A nanobody against the helicase PcrA

The target was the ATP-dependent DNA helicase PcrA from Bacillota, or a portion of it: MTTGFSGTVARPTHPKTAVSAAAKPAAGKPMLQLSAGDQVNHKTFGDGMVISVTPMGGDALIEVAFEQVGTKKLMLKTAGVHMTKK

The starting binder was this nanobody: QVQLVESGGGLVQAGGSLRLSCAASERSSIILVMGWFRQAPGKEREFVAAIRWTGKRTDYADSVKGRFTISRDNNKNTISLQMNSLKPEDTAVYYCAAKNSLSGYRSAEEYDHWGQGTQVTVSS

Structure prediction before any mutation:
């Protein structure tokens, strides 16, 4: 009788997640996943490029260079509601 | 670190055309503006053209407006400079440059990364 766990017991199997480190959040309302160099669109500010992402507890401070309005520092939870990753 | 590689230089007769290209070799770096500068023998390096990462905003030196067109190639992290109606005065080494800020397009000191240059020679 082969008992015990097959050594793969700890691995949750989630399909399609391209990179677990950059994986989309699994639960609840997902926060936008951004990294420096990502291109974004903001409903008000238009096209932008992420300059930095600084984690701050359950949120992040992002710096985004928007083509039309210049560089803004934004809190991701608030700003992310109005943004998409391109 | 960003490496910029120019291509497309050469010898052409006055009135002719050339297309320069510049490829950024590392995608992970933040590049907001890319542009072209040129330097003729005995002259200071001068601004030629710049383009933002969106491809929508461009700037040109007065001396090249209407003759040169800067563009972004959406298939490669590459910009191009289409040079038409070339004159002997356009003879120079052409440098690709890149920066991660949106101000100061025309000043060479604002650019953080530079290619090694490609020679353009326009014979009369």

Residues are numbered sequentially along each chain, not by an antibody scheme. Every structure and outcome here came from computer prediction, and none from the bench.

The site consisted of target strands carrying M49, I51 and A65, with the acidic D47 and a loop bearing E67 nearby. The binder's CDR1 rested on the hydrophobic residues, while its CDR2 gathered around target E67 and made a salt bridge from K56 to target D47.

The first variant combined I31L, L32M and L102I. Binder L32 had rested on target M49 and A65, while I31 grazed target M49 and L102, in CDR3, grazed target F66. This binder was expected to bind far less avidly than the parent sequence, meaning the best design so far. It could not be placed reliably on the target, and no single substitution could be blamed.

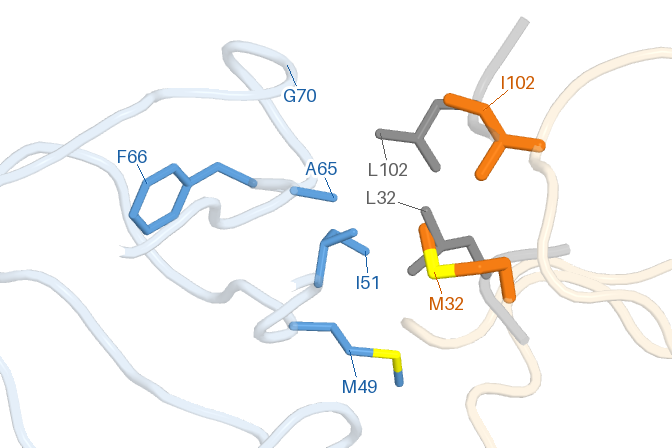
L32M and L102I near target M49, A65 and F66, with old side chains gray, new ones orange and target residues blue. Only one of the repeated predictions is pictured each time, with dashes for its possible hydrogen bonds; the text goes by what most predictions agree on, which may be fewer bonds.

Next came I31F, T54S and N100F. Binder I31 had brushed target M49, T54 had hydrogen-bonded to target E67, and N100 had no lasting contact. Predicted recognition of the target was much poorer. No dependable arrangement emerged, leaving the cause open.

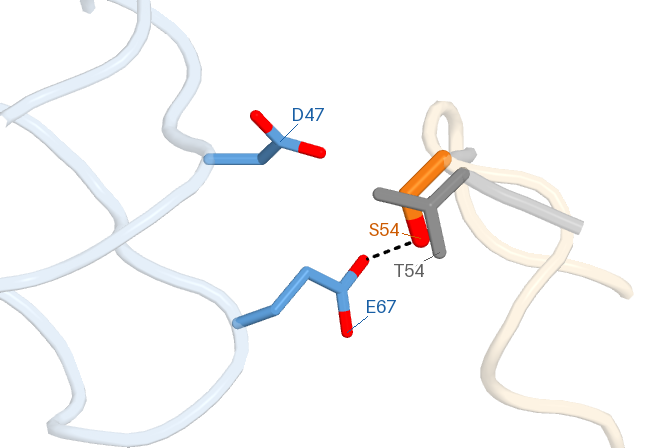
T54S beside target D47 and E67.

L32W alone replaced the leucine lying against target M49 and A65. Modelled binding deteriorated sharply. The binder had no settled position, perhaps because the indole was too bulky for that spot.

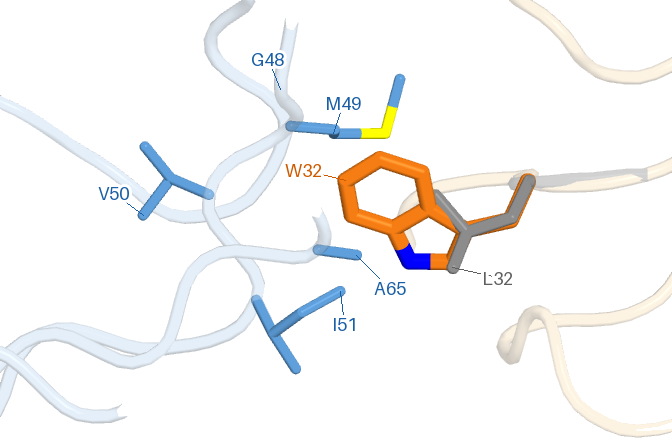
L32W laid onto the earlier design's pose, near target M49, I51 and A65.

Another variant joined I30L, W53F and L102I. Binder I30 had touched target A36 and I51, W53 had covered target Q39, G48, M49 and E67, and L102 had skimmed target F66. Relative to the parent sequence, these substitutions raised predicted affinity, and all three were carried forward. L30 and F53 kept the old partners, F53 and T54 gained backbone hydrogen bonds to target E67, and I102 settled against target E67 and G70. Binder R57 also reached target Q68, although K56 came near the like-charged target K86. A smaller ring may have let CDR2 sit closer, but the credit belonged to the set.

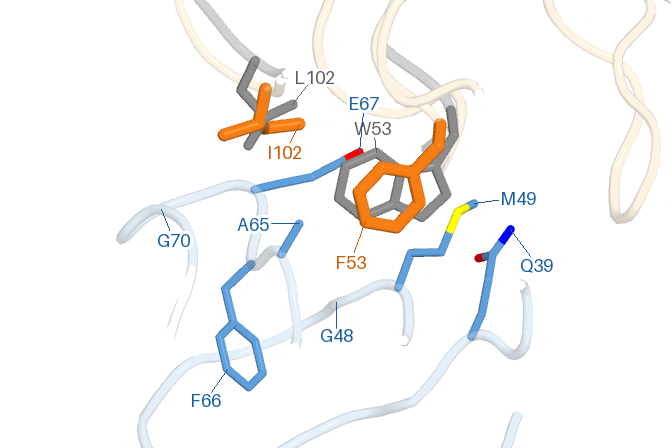
W53F and L102I among target Q39, M49, E67 and G70.

L32I and F53M followed. Binder L32 now lay against target M49, I51 and A65, and F53 against target Q39, G48, M49 and E67. The variant showed much poorer computed binding, with no convincing complex. Either altered branching or loss of the ring could have spoiled the fit.

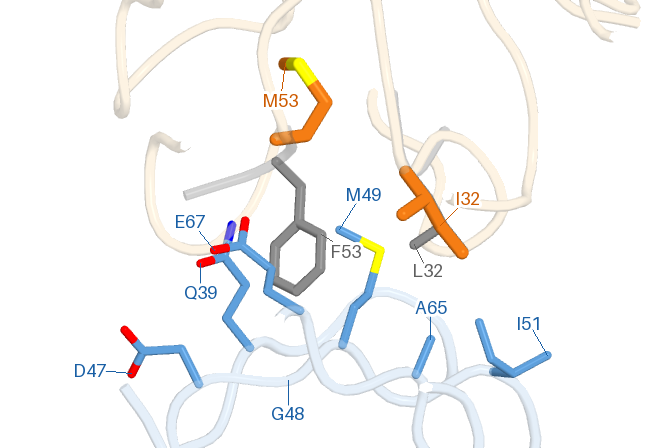
F53M and L32I laid onto the earlier design's pose, near target M49, I51 and E67.

L30Y and F53Y put tyrosines where leucine had met target A36 and I51 and phenylalanine had covered the patch around target G48. This binder was predicted to hold the target far less avidly than the parent sequence. Its placement was uncertain, and added bulk or polarity at either position might have been responsible.

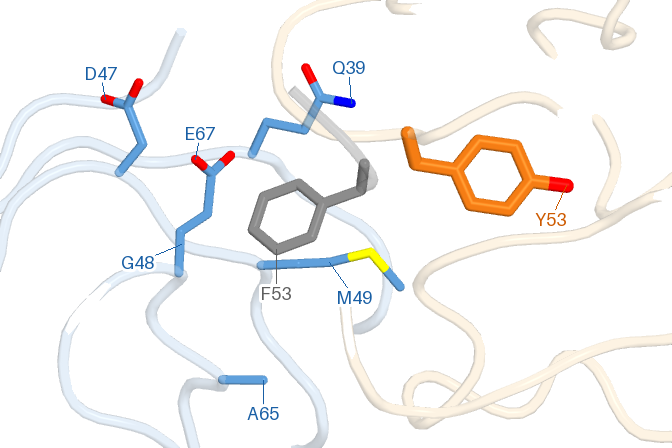
F53Y near target Q39, G48, M49 and E67.

L30F and F53L changed those same two contacts, adding a ring at one and removing it from the other. Recognition was much poorer in the prediction, which offered no trustworthy geometry. A ring at binder position 30 apparently could not make up for losing the one at 53.

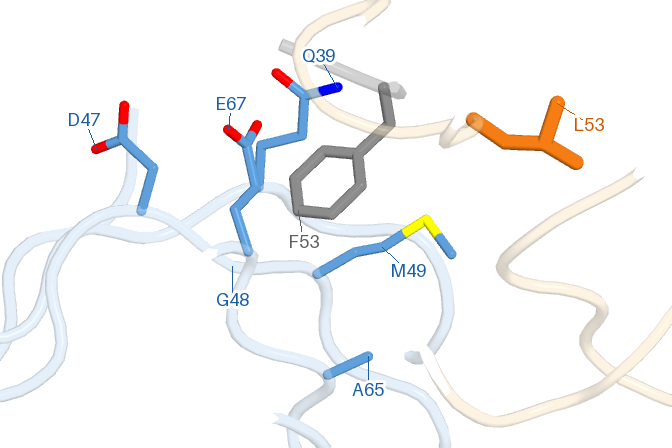
F53L beside target G48, M49 and E67.

F53M by itself exchanged the ring over target G48 and M49 for a flexible chain. Computed binding deteriorated greatly, and no clear docking remained. Since methionine is also hydrophobic, the patch seemed to need a particular shape as well.

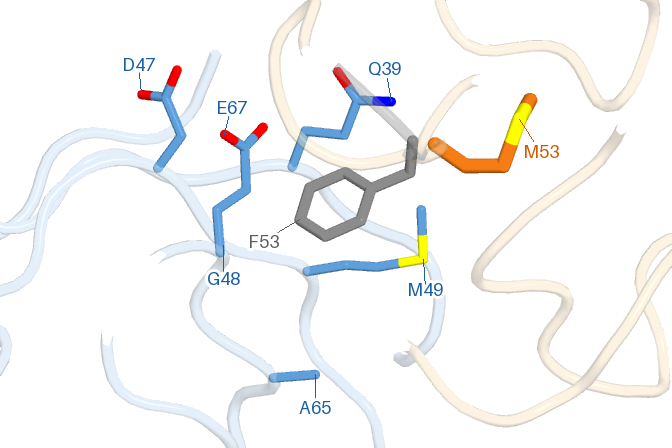
F53M near target Q39, M49 and E67.

F53L alone put a branched side chain in place of that same ring. Against the parent sequence, it lowered predicted affinity steeply. The binder's position was again unresolved, which suggested that a flat face mattered over target G48, where the absence of a side chain can leave the backbone accessible.

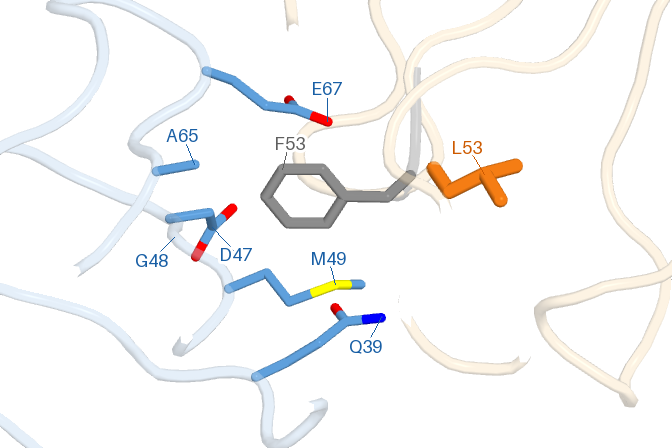
F53L laid onto the earlier design's pose, near target Q39, G48 and M49.

R52Y and F53D came together. Binder R52 had leaned on target E67 and hydrogen-bonded to its backbone, and F53 had also held that glutamate. The variant showed far poorer modelled binding, without a credible pose. An aspartate near target D47 and E67 was plausibly repelled, and losing the arginine's positive charge may have added to the cost.

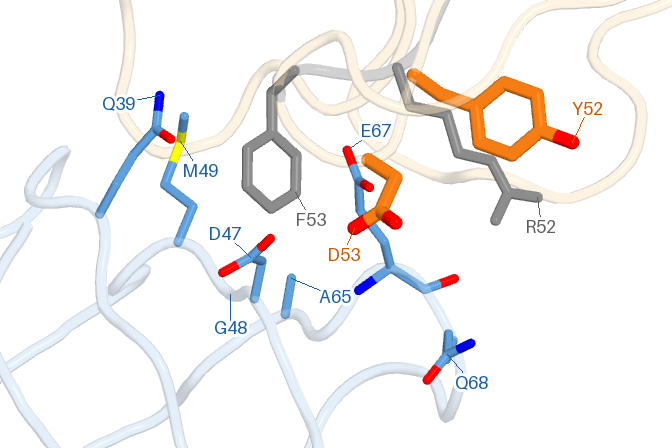
F53D and R52Y laid onto the earlier design's pose, near target D47, E67 and Q68.

F53Y alone added just a hydroxyl to the ring touching target Q39, G48, M49 and E67. This binder was expected to bind much less avidly than the parent sequence, and it found no reliable seat. Aromatic character was therefore not enough, possibly because the hydroxyl lacked room or a hydrogen-bonding partner.

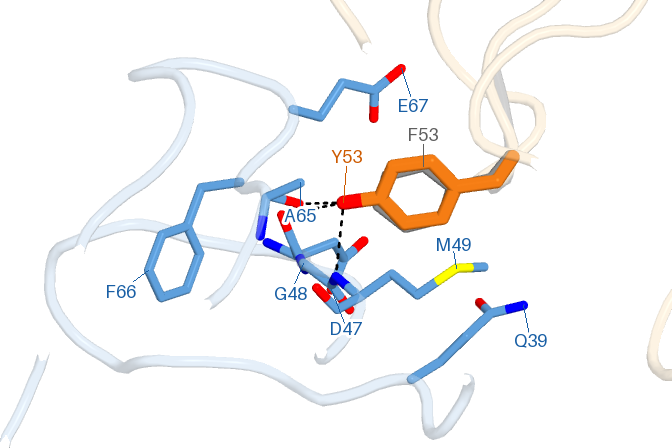
F53Y among target Q39, M49, F66 and E67.

I102R introduced a charge where isoleucine had rested on target E67 and G70. Predicted recognition was far poorer, with no well-defined complex. Despite the nearby glutamate, this spot appeared to prefer a compact hydrophobic side chain to a long, charged one.

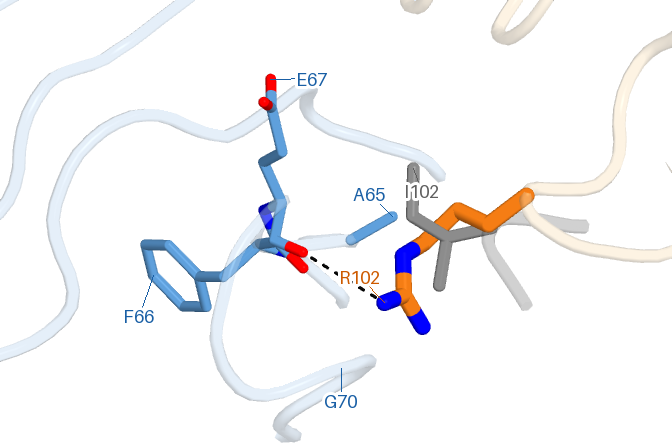
I102R near target A65, E67 and G70.

I31V and R52Q altered a glancing contact with target M49 and the arginine bonded to the backbone of target E67. Modelled binding deteriorated severely, and the orientation became doubtful. Loss of positive charge beside the glutamate was a reasonable suspect, though the valine could not be excluded.

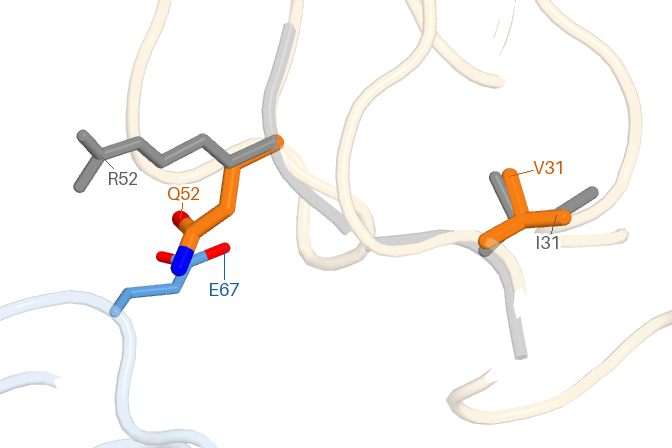
R52Q and I31V laid onto the earlier design's pose, with target E67.

T54S was then paired with Y105T. Binder T54 had touched target D47 and hydrogen-bonded to target E67, whereas Y105, in CDR3, had no persistent contact. Compared with the parent sequence, the pair raised computed affinity, and both were kept. S54 retained those hydrogen bonds and the contact with target D47, which binder F53 now touched too, while T105 still had no steady partner. These small differences did not clearly explain the gain. Serine was evidently acceptable here, so the earlier loss involving T54S may have come from its companions or its different parent sequence.

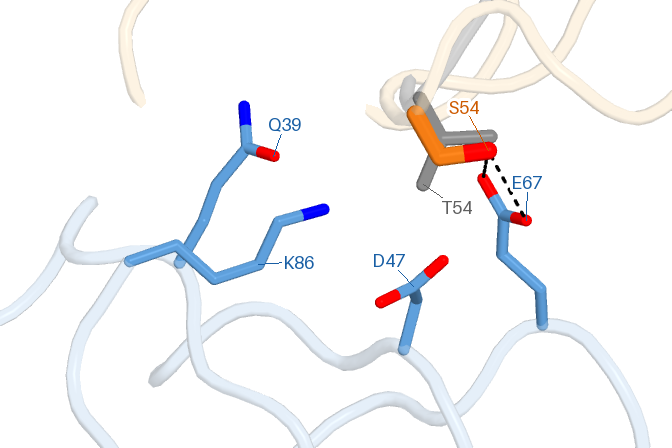
T54S near target Q39, D47, E67 and K86.

S29V, L32Y and F53L were made together. Binder S29 had brushed target G37 and M49, L32 had covered target M49, I51 and A65, and F53 had occupied the patch around target G48. The variant showed much poorer predicted binding. The binder shifted, with Y32 hydrogen-bonding to target T71, V29 making no stable contact, and L53 keeping only target M49 and the backbone bond to target E67. Binder L30 gained target A65 and I102 traded target A65 and E67 for V69, while the salt bridge from K56 to target D47 disappeared. The new contacts apparently did not repay those lost.

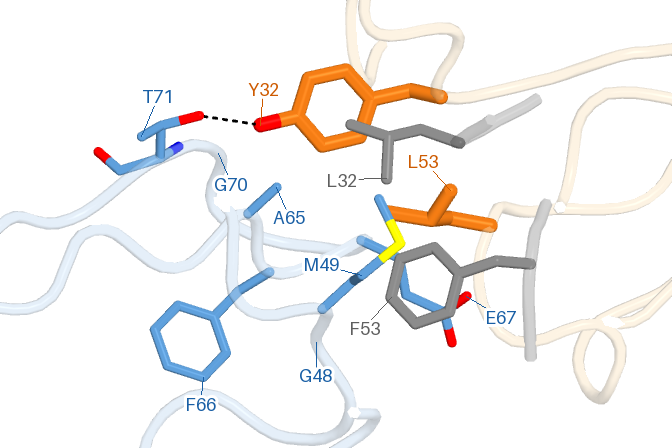
F53L and L32Y among target M49, A65, E67 and T71.

R52K replaced an arginine that, in the current parent sequence, lay against target E67 without its earlier hydrogen bond. This binder was predicted to bind more avidly, and the substitution was kept. K52 both touched the glutamate and hydrogen-bonded to its backbone. Lysine probably preserved the useful charge, absent from tyrosine and glutamine, while fitting more easily than arginine.

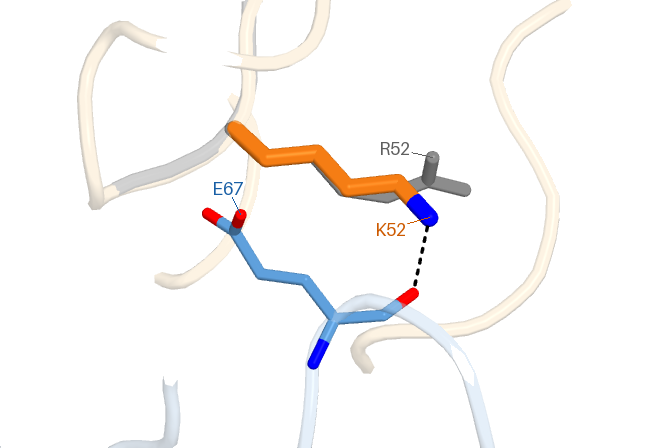
R52K beside target E67.

The best design overall carried I30L, R52K, W53F, T54S, L102I and Y105T. It had a confidently modelled interface and was predicted to bind far better than the starting nanobody.

Its sequence was: QVQLVESGGGLVQAGGSLRLSCAASERSSLILVMGWFRQAPGKEREFVAAIKFSGKRTDYADSVKGRFTISRDNNKNTISLQMNSLKPEDTAVYYCAAKNSISGTRSAEEYDHWGQGTQVTVSS

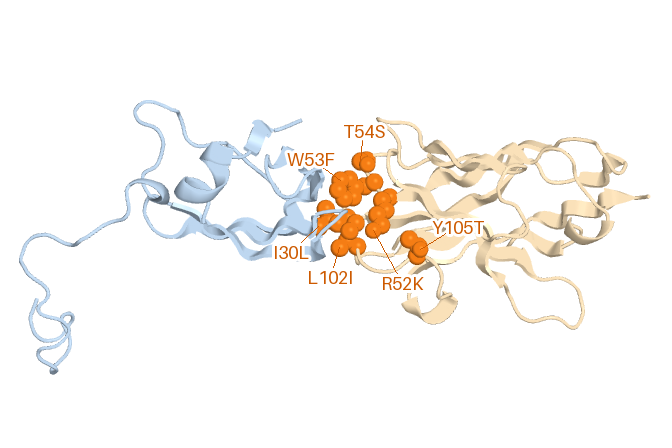
The whole final complex, with the target pale blue, the binder pale orange and side chains that differ from the start as orange spheres.

The predictions favored a binder with moderately sized hydrophobic side chains: leucines at 30 and 32 over target A36, M49 and I51, and isoleucine at 102 against target A65, E67 and G70. In CDR2 they favored phenylalanine at 53, surrounded by polar partners for the target's acids, with K52, S54 and R57 engaging target E67 and K56 pairing with target D47. The clearest things to avoid were methionine, leucine or tyrosine at binder position 53, tryptophan at 32 and arginine at 102. Rings at 30 and neutral residues at 52 also looked unfavorable, but were seen only alongside other substitutions.